# Design review: a minibinder against lactoylglutathione lyase

The starting design was a largely helical, 93-residue minibinder that rested mainly through helices 1 and 3 on its target, lactoylglutathione lyase.

Target sequence: MSEKPEPSGLTDEEALSACTDPHPSTKDFLLQQMMLRIKDPKKSLDFYTRVLGMTLLQKFDFPTMKFSLYFLSYEDKNEIPKDGKERIAWTFSRKGVLELTHNWGTESDEKQAYHNGNSDPRGFGHIGIAVPDVTAACKRFEELGVKFVKKPEDGKMKGLAFIQDPDGYWIEILNPNHMAAIV

Starting binder: GNFFNFDFDDDDDDQLFQLLMALLRYFLPRYLQQVADNAGESPDDALNSPDFSLDDFLEDVKQIFKKQLGESPDIIGLIEDAQERFAEEVQNQ

Modelled complex:
Amino acid sequence: MSEKPEPSGLTDEEALSACTDPHPSTKDFLLQQMMLRIKDPKKSLDFYTRVLGMTLLQKFDFPTMKFSLYFLSYEDKNEIPKDGKERIAWTFSRKGVLELTHNWGTESDEKQAYHNGNSDPRGFGHIGIAVPDVTAACKRFEELGVKFVKKPEDGKMKGLAFIQDPDGYWIEILNPNHMAAIV
Amino acid sequence: GNFFNFDFDDDDDDQLFQLLMALLRYFLPRYLQQVADNAGESPDDALNSPDFSLDDFLEDVKQIFKKQLGESPDIIGLIEDAQERFAEEVQNQ
């Protein structure tokens, strides 16, 4: 009597064996940015700055192709260089930058929406934002009318939340110190 | 540390020229991505798309450079030199 094997993941040893030590030429590589397409930059800029506390680092316009790029990150506004050439180089040296791409006119097209990757066909999942206190952060998000996929008190995984930005992209809200404190 | 590896306390025209070239190379793929998105095509085909104009791309980037760096004759000259060199690079691909 034969049985079909159940699917399984790699063992820890198999996963490590699929990895190669980094080549020395990559020692200064960094994951610099992630790009999301957005429908309405007024809504997105409000959300990422007022709600999530990011800072707009740069805005570039391409009028001949009718689009704009917005660069946001967790940086102190006062540390942005005032000199134009220094500011450009500084911006592209930051880690964890969110690039928002706005195709002009999508904000006025009621039928236009971007796929967030969390329904078929699945792809992109979410970004994660670490916060020092998930309960306090999410209480404020609720007061501000932020849409939740999962509140921190919901389900079996307490202390973790998923919220949505204005385009419906998922954002995981987590506390790394809570994970370290689980006993 | 600066990702572009430039010393921005230095007024050396060569370093500014290299920054301009790096930015042109950085912006083109994003511009081509938008061309491809609008046409429903692969970005690999966008450089040869009838919807892509290198002159239009260069004009947009020139305005970005002017806004960031100013419009003195020396700056405008460097921008135009970088754009001419970049256009030659694109056409030799």

All structures and effects here are computational: a prediction, not an assay, decided each outcome.

On binder helix 1, Leu23, Tyr26, Phe27 and Tyr31 covered a hydrophobic surface that included target Phe60, Phe62, Phe67, Ile88 and Phe92. Binder Arg30 and Asp37 formed salt bridges with target Glu99 and Arg37, respectively. From helix 3, Asp56 and Asp60 held the target loop at Thr64, while Leu69 lay against target Lys85.

## The target's Thr64 loop and neighbouring strands

Round 1 put tyrosine in place of Phe57 and methionine in place of Asp60, yielding a binder predicted to grip far less firmly than the starting design. Binder Asp60 had hydrogen-bonded to target Thr64, including its backbone, which a methionine side chain cannot match; Phe57 had only grazed the target. The variant could not be placed reliably, so that explanation remained an inference.

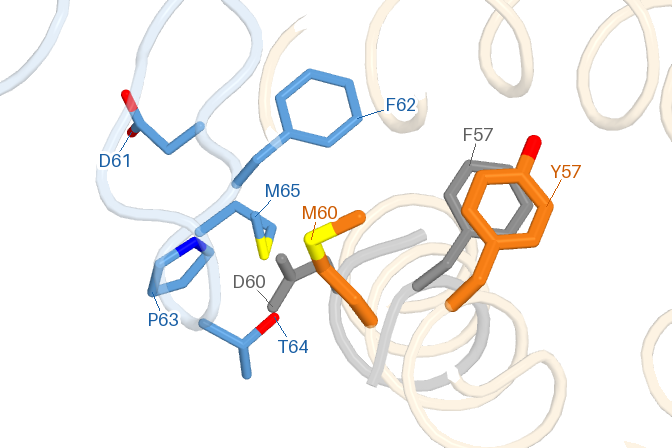
Methionine in place of Asp60 and tyrosine in place of Phe57, with old side chains gray, new ones orange, and target residues Asp61 to Met65 blue. Dashes in these pictures mark polar contacts in a single prediction; the text follows the consensus of the predictions, so the two can differ.

Round 2 tried glutamate in place of Gln34, arginine in place of Asp37 and glutamate in place of Asp60. Predicted affinity worsened. Both glutamates kept their predecessors' contacts, but the salt bridge to target Arg37 vanished as its partner turned positive. Binder Tyr31 and Asp56 also lost hydrogen bonds to target Thr64. These losses may have outweighed some new packing along helix 1.

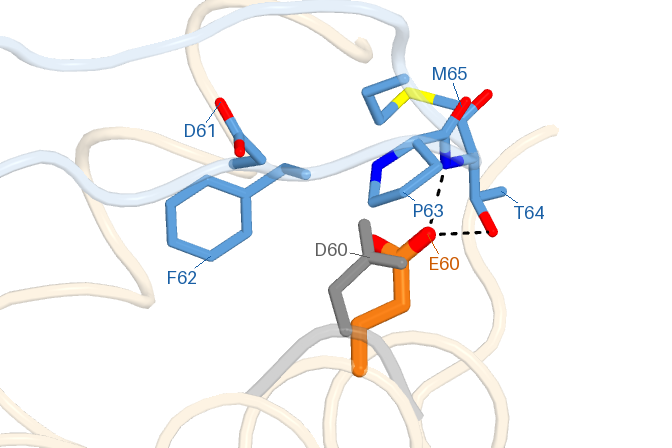
Glutamate in place of Asp60, beside target Phe62, Pro63 and Thr64.

## Helix 1 and the aromatic surface

In round 3, with arginine in place of both Gly1 and Phe27 and isoleucine in place of Val35, modelled binding deteriorated sharply. Binder Phe27 had nestled against target Phe60 and Phe62, and binder Val35 against target Met65. No dependable complex emerged, but forcing a charge among aromatic rings was a plausible cause.

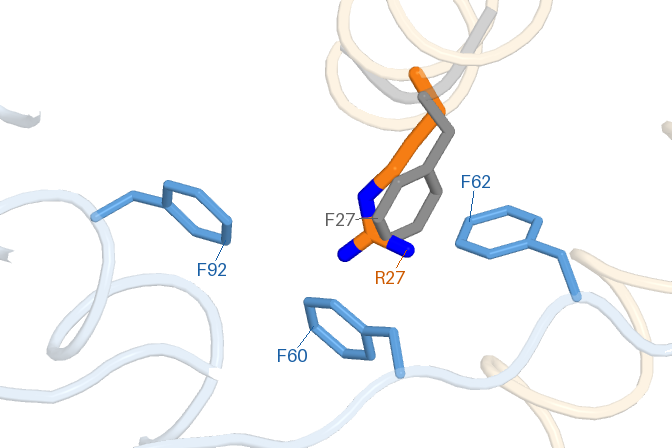
Arginine in place of Phe27, with target Phe60, Phe62 and Phe92.

Round 4, with tyrosine in place of both Asp9 and Asp56 and isoleucine in place of Tyr26, was predicted to reduce affinity greatly. Binder Tyr26 had reached target Gln33 and Phe92, while binder Asp56 had sat against target Thr64. Isoleucine may have been too short, or tyrosine too bulky beside the loop; the new arrangement was too uncertain to tell.

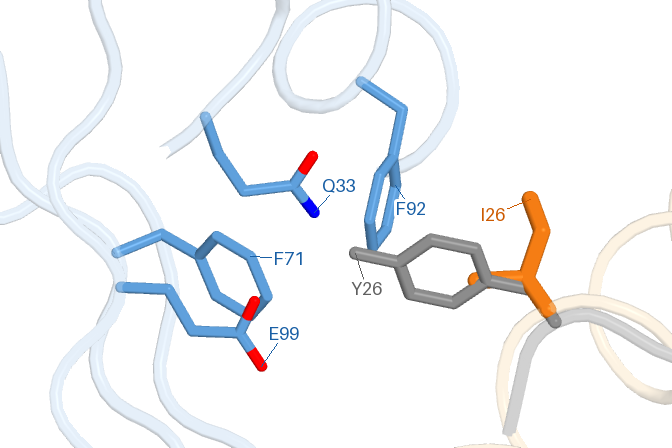
Isoleucine in place of Tyr26, with target Gln33, Phe71, Phe92 and Glu99.

## The flanks near target Asn103 and Lys85

Round 5 placed lysine in place of Asn38 and methionine in place of Phe57, and likely lost on binding to the starting design, still the best design so far. The lysine leaned on target Met65, but the methionine gave up a light touch on target Phe62, which binder Tyr31 also stopped covering. Poorer burial of that ring may have been the cost.

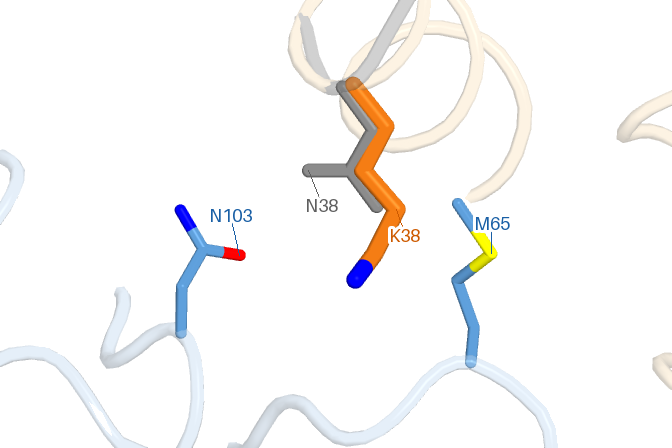
Lysine in place of Asn38, near target Met65 and Asn103.

The round 6 variant, modelled with proline in place of Arg30, histidine in place of Gln34 and phenylalanine in place of Leu69, was seemingly a much weaker binder. The histidine and phenylalanine both added contacts, but the salt bridge to target Glu99 disappeared. Proline also lacks the backbone hydrogen-bond donor that a helix needs, so it may have disturbed helix 1.

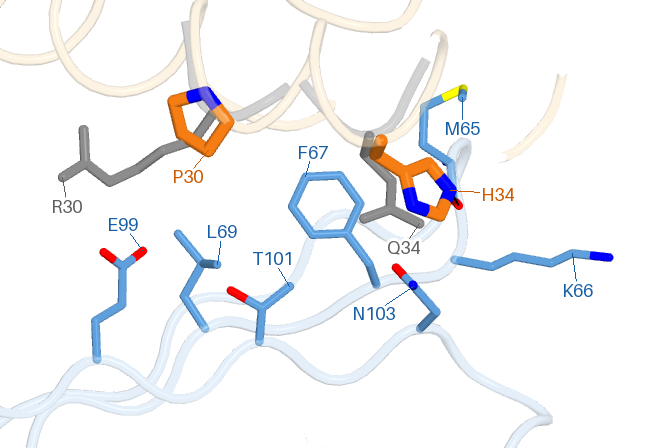
Histidine in place of Gln34 and proline in place of Arg30, with target Met65, Phe67, Glu99 and Asn103.

Round 7 combined tryptophan in place of Phe8, isoleucine in place of Tyr26 and histidine in place of Asp60, giving a far looser predicted grip. Binder Phe8 had touched target Lys85 and Ala89, but the variant's contacts could not be read with confidence. Changes at binder positions 26 and 60 had each accompanied a large loss before, making them the likelier causes.

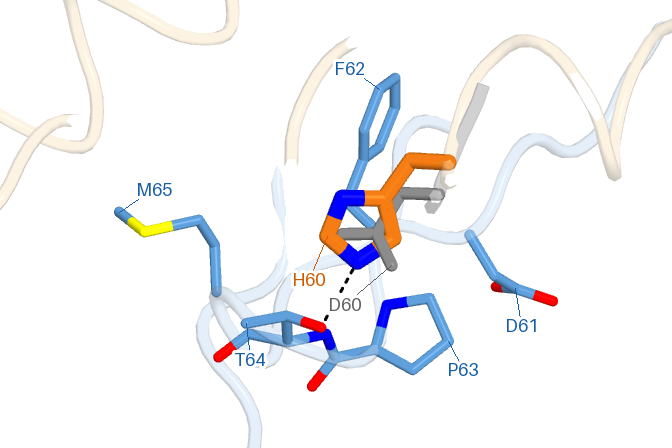
Histidine in place of Asp60, with target Phe62, Pro63 and Thr64.

Round 8 introduced leucine in place of Phe8, glycine in place of Leu16 and proline in place of Asn38. Computed affinity fell. Binder positions 8 and 16 let go of target Lys85, and binder Asp37 lost its salt bridge. Glycine and proline both tend to destabilize helices, which may have contributed.

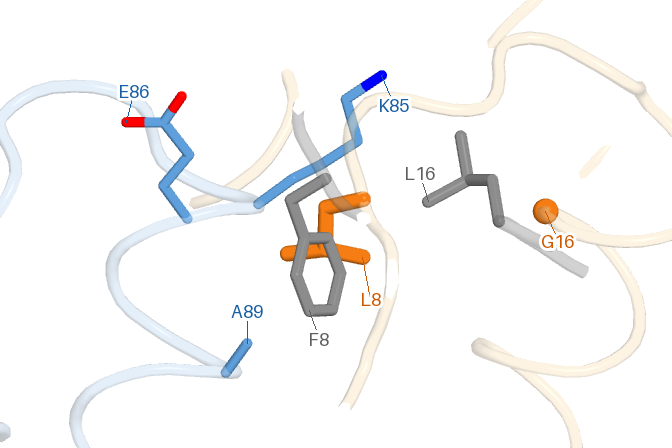
Leucine in place of Phe8 and glycine in place of Leu16, near target Lys85, Glu86 and Ala89.

## Around target Phe92, Ile88 and Phe62

In round 9, with tyrosine in place of Phe4 and leucine in place of Phe27, predicted binding improved, and both mutations were carried forward. The tyrosine, in the binder's opening loop, kept its contact with target Phe92 and added Ser93. The leucine still met target Phe60 and Phe62. Binder Leu19, Leu23 and Tyr26 gained packing against target Ile88, Phe92 and Phe71, respectively, although Tyr26 lost its hydrogen bond to target Gln33. A smaller hydrophobic residue may have let helix 1 settle better, but neither mutation was tested alone.

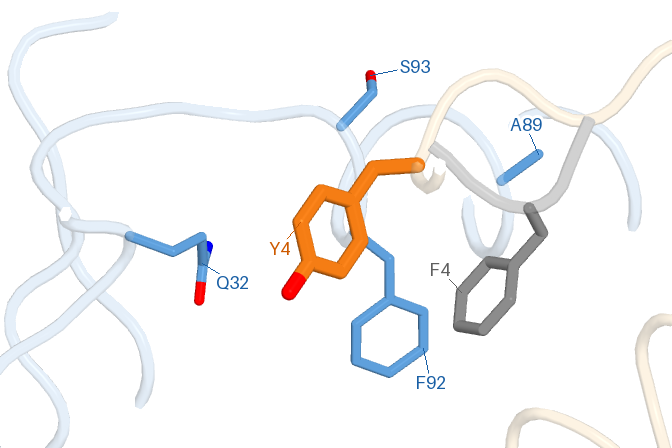
Tyrosine in place of Phe4, beside target Ala89, Phe92 and Ser93.

Round 10, with phenylalanine in place of both Tyr31 and Leu69 and arginine in place of Gln68, was expected to reduce affinity relative to the round 9 design. Binder position 31 kept its packing but, lacking a hydroxyl, lost the hydrogen bond to target Thr64. The arginine preserved a bond to target Gln58 while leaving Ile88, and binder position 69 came away from target Gly84 and Lys85. Any of these losses could have mattered.

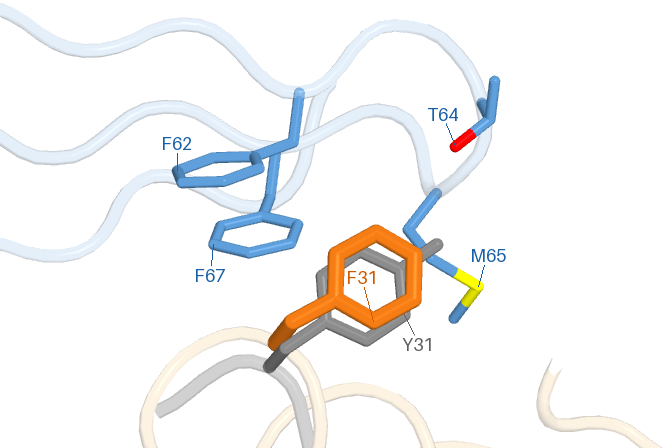
Phenylalanine in place of Tyr31, among target Phe62, Thr64, Met65 and Phe67.

In round 11, isoleucine in place of Phe6 and glutamate in place of Phe8 likely tied on binding with the best design so far, and were not kept. Neither position consistently touched the target in the round 9 design or this variant, which probably explained why even a charge was tolerated.

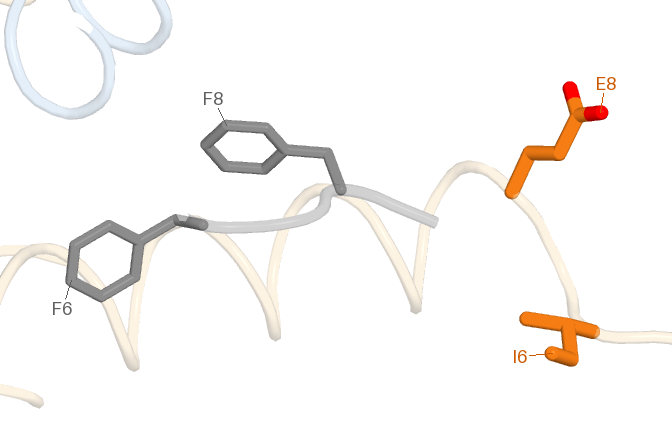
Glutamate in place of Phe8 and isoleucine in place of Phe6, with the old binder laid onto the new pose and no target residue near enough to draw.

The round 12 variant carried phenylalanine in place of Tyr26, lysine in place of Glu59 and asparagine in place of Gln68. As modelled, it was seemingly a stronger binder, and it became the best design so far. The ring at binder position 26 stayed against target Phe71 and Phe92, shedding a hydroxyl that no longer bonded to the target. The lysine brushed target Thr64, and the asparagine stayed on target Ile88 without the bond to Gln58. Removing an unpaired polar group may have helped, but the contacts did not clearly explain the gain.

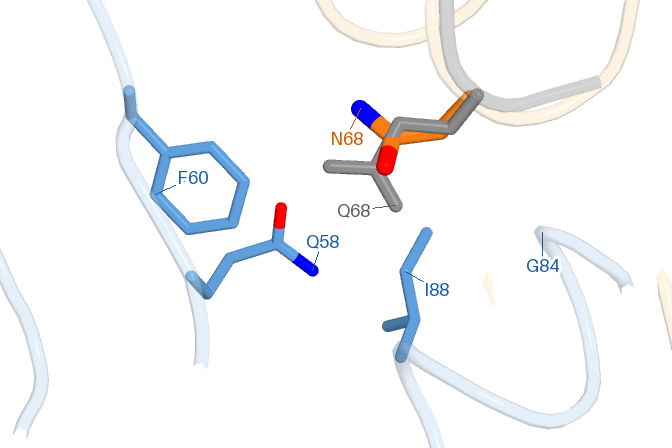
Asparagine in place of Gln68, near target Gln58, Phe60, Gly84 and Ile88.

## Binder Tyr31 and the leucines facing target Lys85

Round 13 put phenylalanine in place of Tyr31 and glutamate in place of Pro50, yielding a binder predicted to hold less firmly than the round 12 design. The ring still lay against target Phe62, Met65 and Phe67, but target Thr64 lost hydrogen bonds to both binder position 31 and the Asp56 backbone. Binder position 50 lay off the interface, although replacing a loop proline could have shifted helix 3.

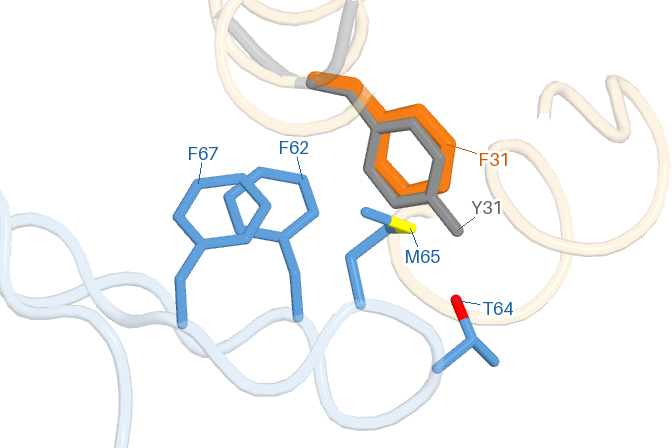
Phenylalanine in place of Tyr31, beside target Phe62, Thr64, Met65 and Phe67.

In round 14, with phenylalanine in place of Leu19, Tyr31 and Leu69, computed binding deteriorated. The hydroxyl bond to target Thr64 was again missing. Binder position 19 kept its contacts and position 69 added target Ile88, but binder Leu16, Leu23 and Phe26 parted from target Lys85, Phe60 and Phe71, respectively. The larger rings may have crowded their neighbours away.

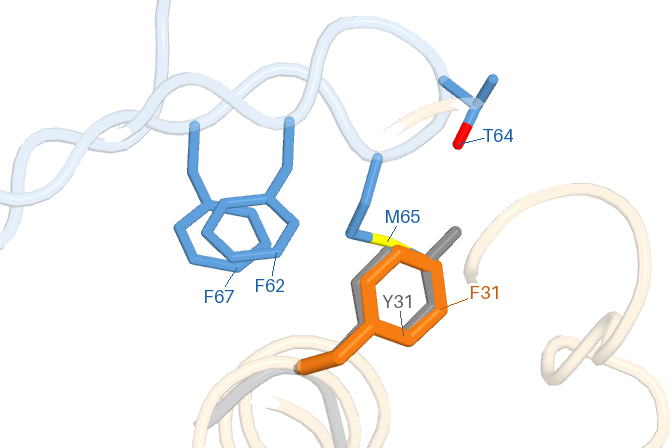
Phenylalanine in place of Tyr31, with target Phe62, Thr64, Met65 and Phe67.

Round 15, with phenylalanine in place of both Leu19 and Leu69 and threonine in place of Ile75, left predicted binding worse. The rings sat as in round 14, and binder Leu16 and Leu23 lost the same contacts, this time with Tyr31 intact. That supported the crowding interpretation, though the threonine, off the interface in helix 4, could have affected the fold.

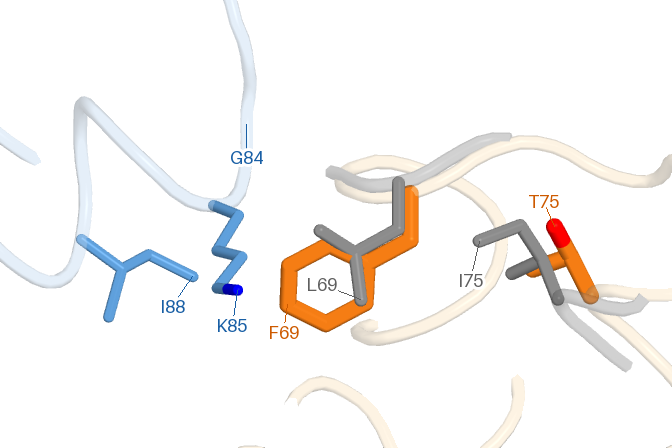
Phenylalanine in place of Leu69 and threonine in place of Ile75, with target Gly84, Lys85 and Ile88.

Round 16, with phenylalanine in place of Tyr31 and leucine in place of Glu89, was predicted to lower affinity. Binder position 89, in helix 4, had no lasting contact before or after, and the only interaction lost was the hydrogen bond from position 31 to target Thr64. This was the clearest suggestion that the hydroxyl mattered, although an indirect effect of the leucine was not excluded.

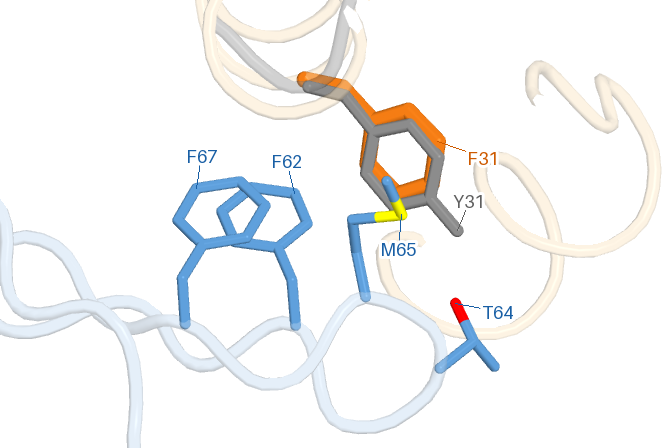
Phenylalanine in place of Tyr31, near target Phe62, Thr64, Met65 and Phe67.

## The whole interface

The best design overall came from round 12, with a confidently modelled interface and better predicted binding than the start. It carried tyrosine in place of Phe4, phenylalanine in place of Tyr26, leucine in place of Phe27, lysine in place of Glu59 and asparagine in place of Gln68.

Final binder: GNFYNFDFDDDDDDQLFQLLMALLRFLLPRYLQQVADNAGESPDDALNSPDFSLDDFLKDVKQIFKKNLGESPDIIGLIEDAQERFAEEVQNQ

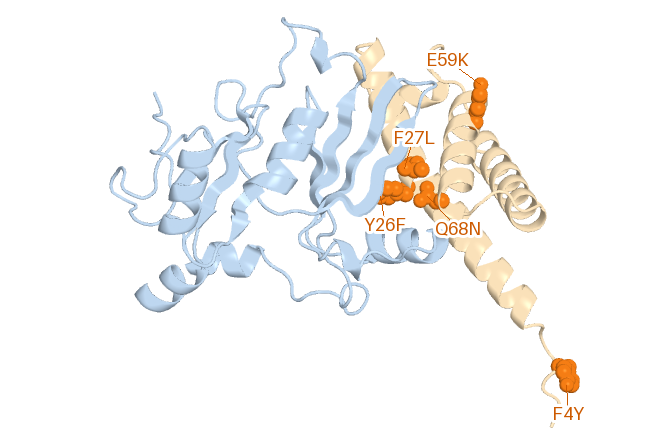
The final complex, with the target pale blue, the binder pale orange and side chains that differ from the start as orange spheres.

The predictions favored a hydrophobic binder face of Leu23, Phe26, Leu27 and Ile64 over target Phe60, Phe62, Phe71 and Phe92, with leucines at binder positions 16, 19 and 69 beside target Lys85. Around that face, they favored keeping specific polar partners: binder Tyr31, Asp60 and the Asp56 backbone for target Thr64, binder Gln34 for target Asn103, binder Arg30 for target Glu99, and binder Asp37 for target Arg37.

Because mutations always came in groups, the warnings remained inferences. The predictions disfavored designs that removed the hydroxyl at binder position 31, put a positive charge at 27 or 37, replaced the ring at 26 or the aspartate at 60, enlarged the leucines at 19 and 69, or brought proline or glycine into helix 1.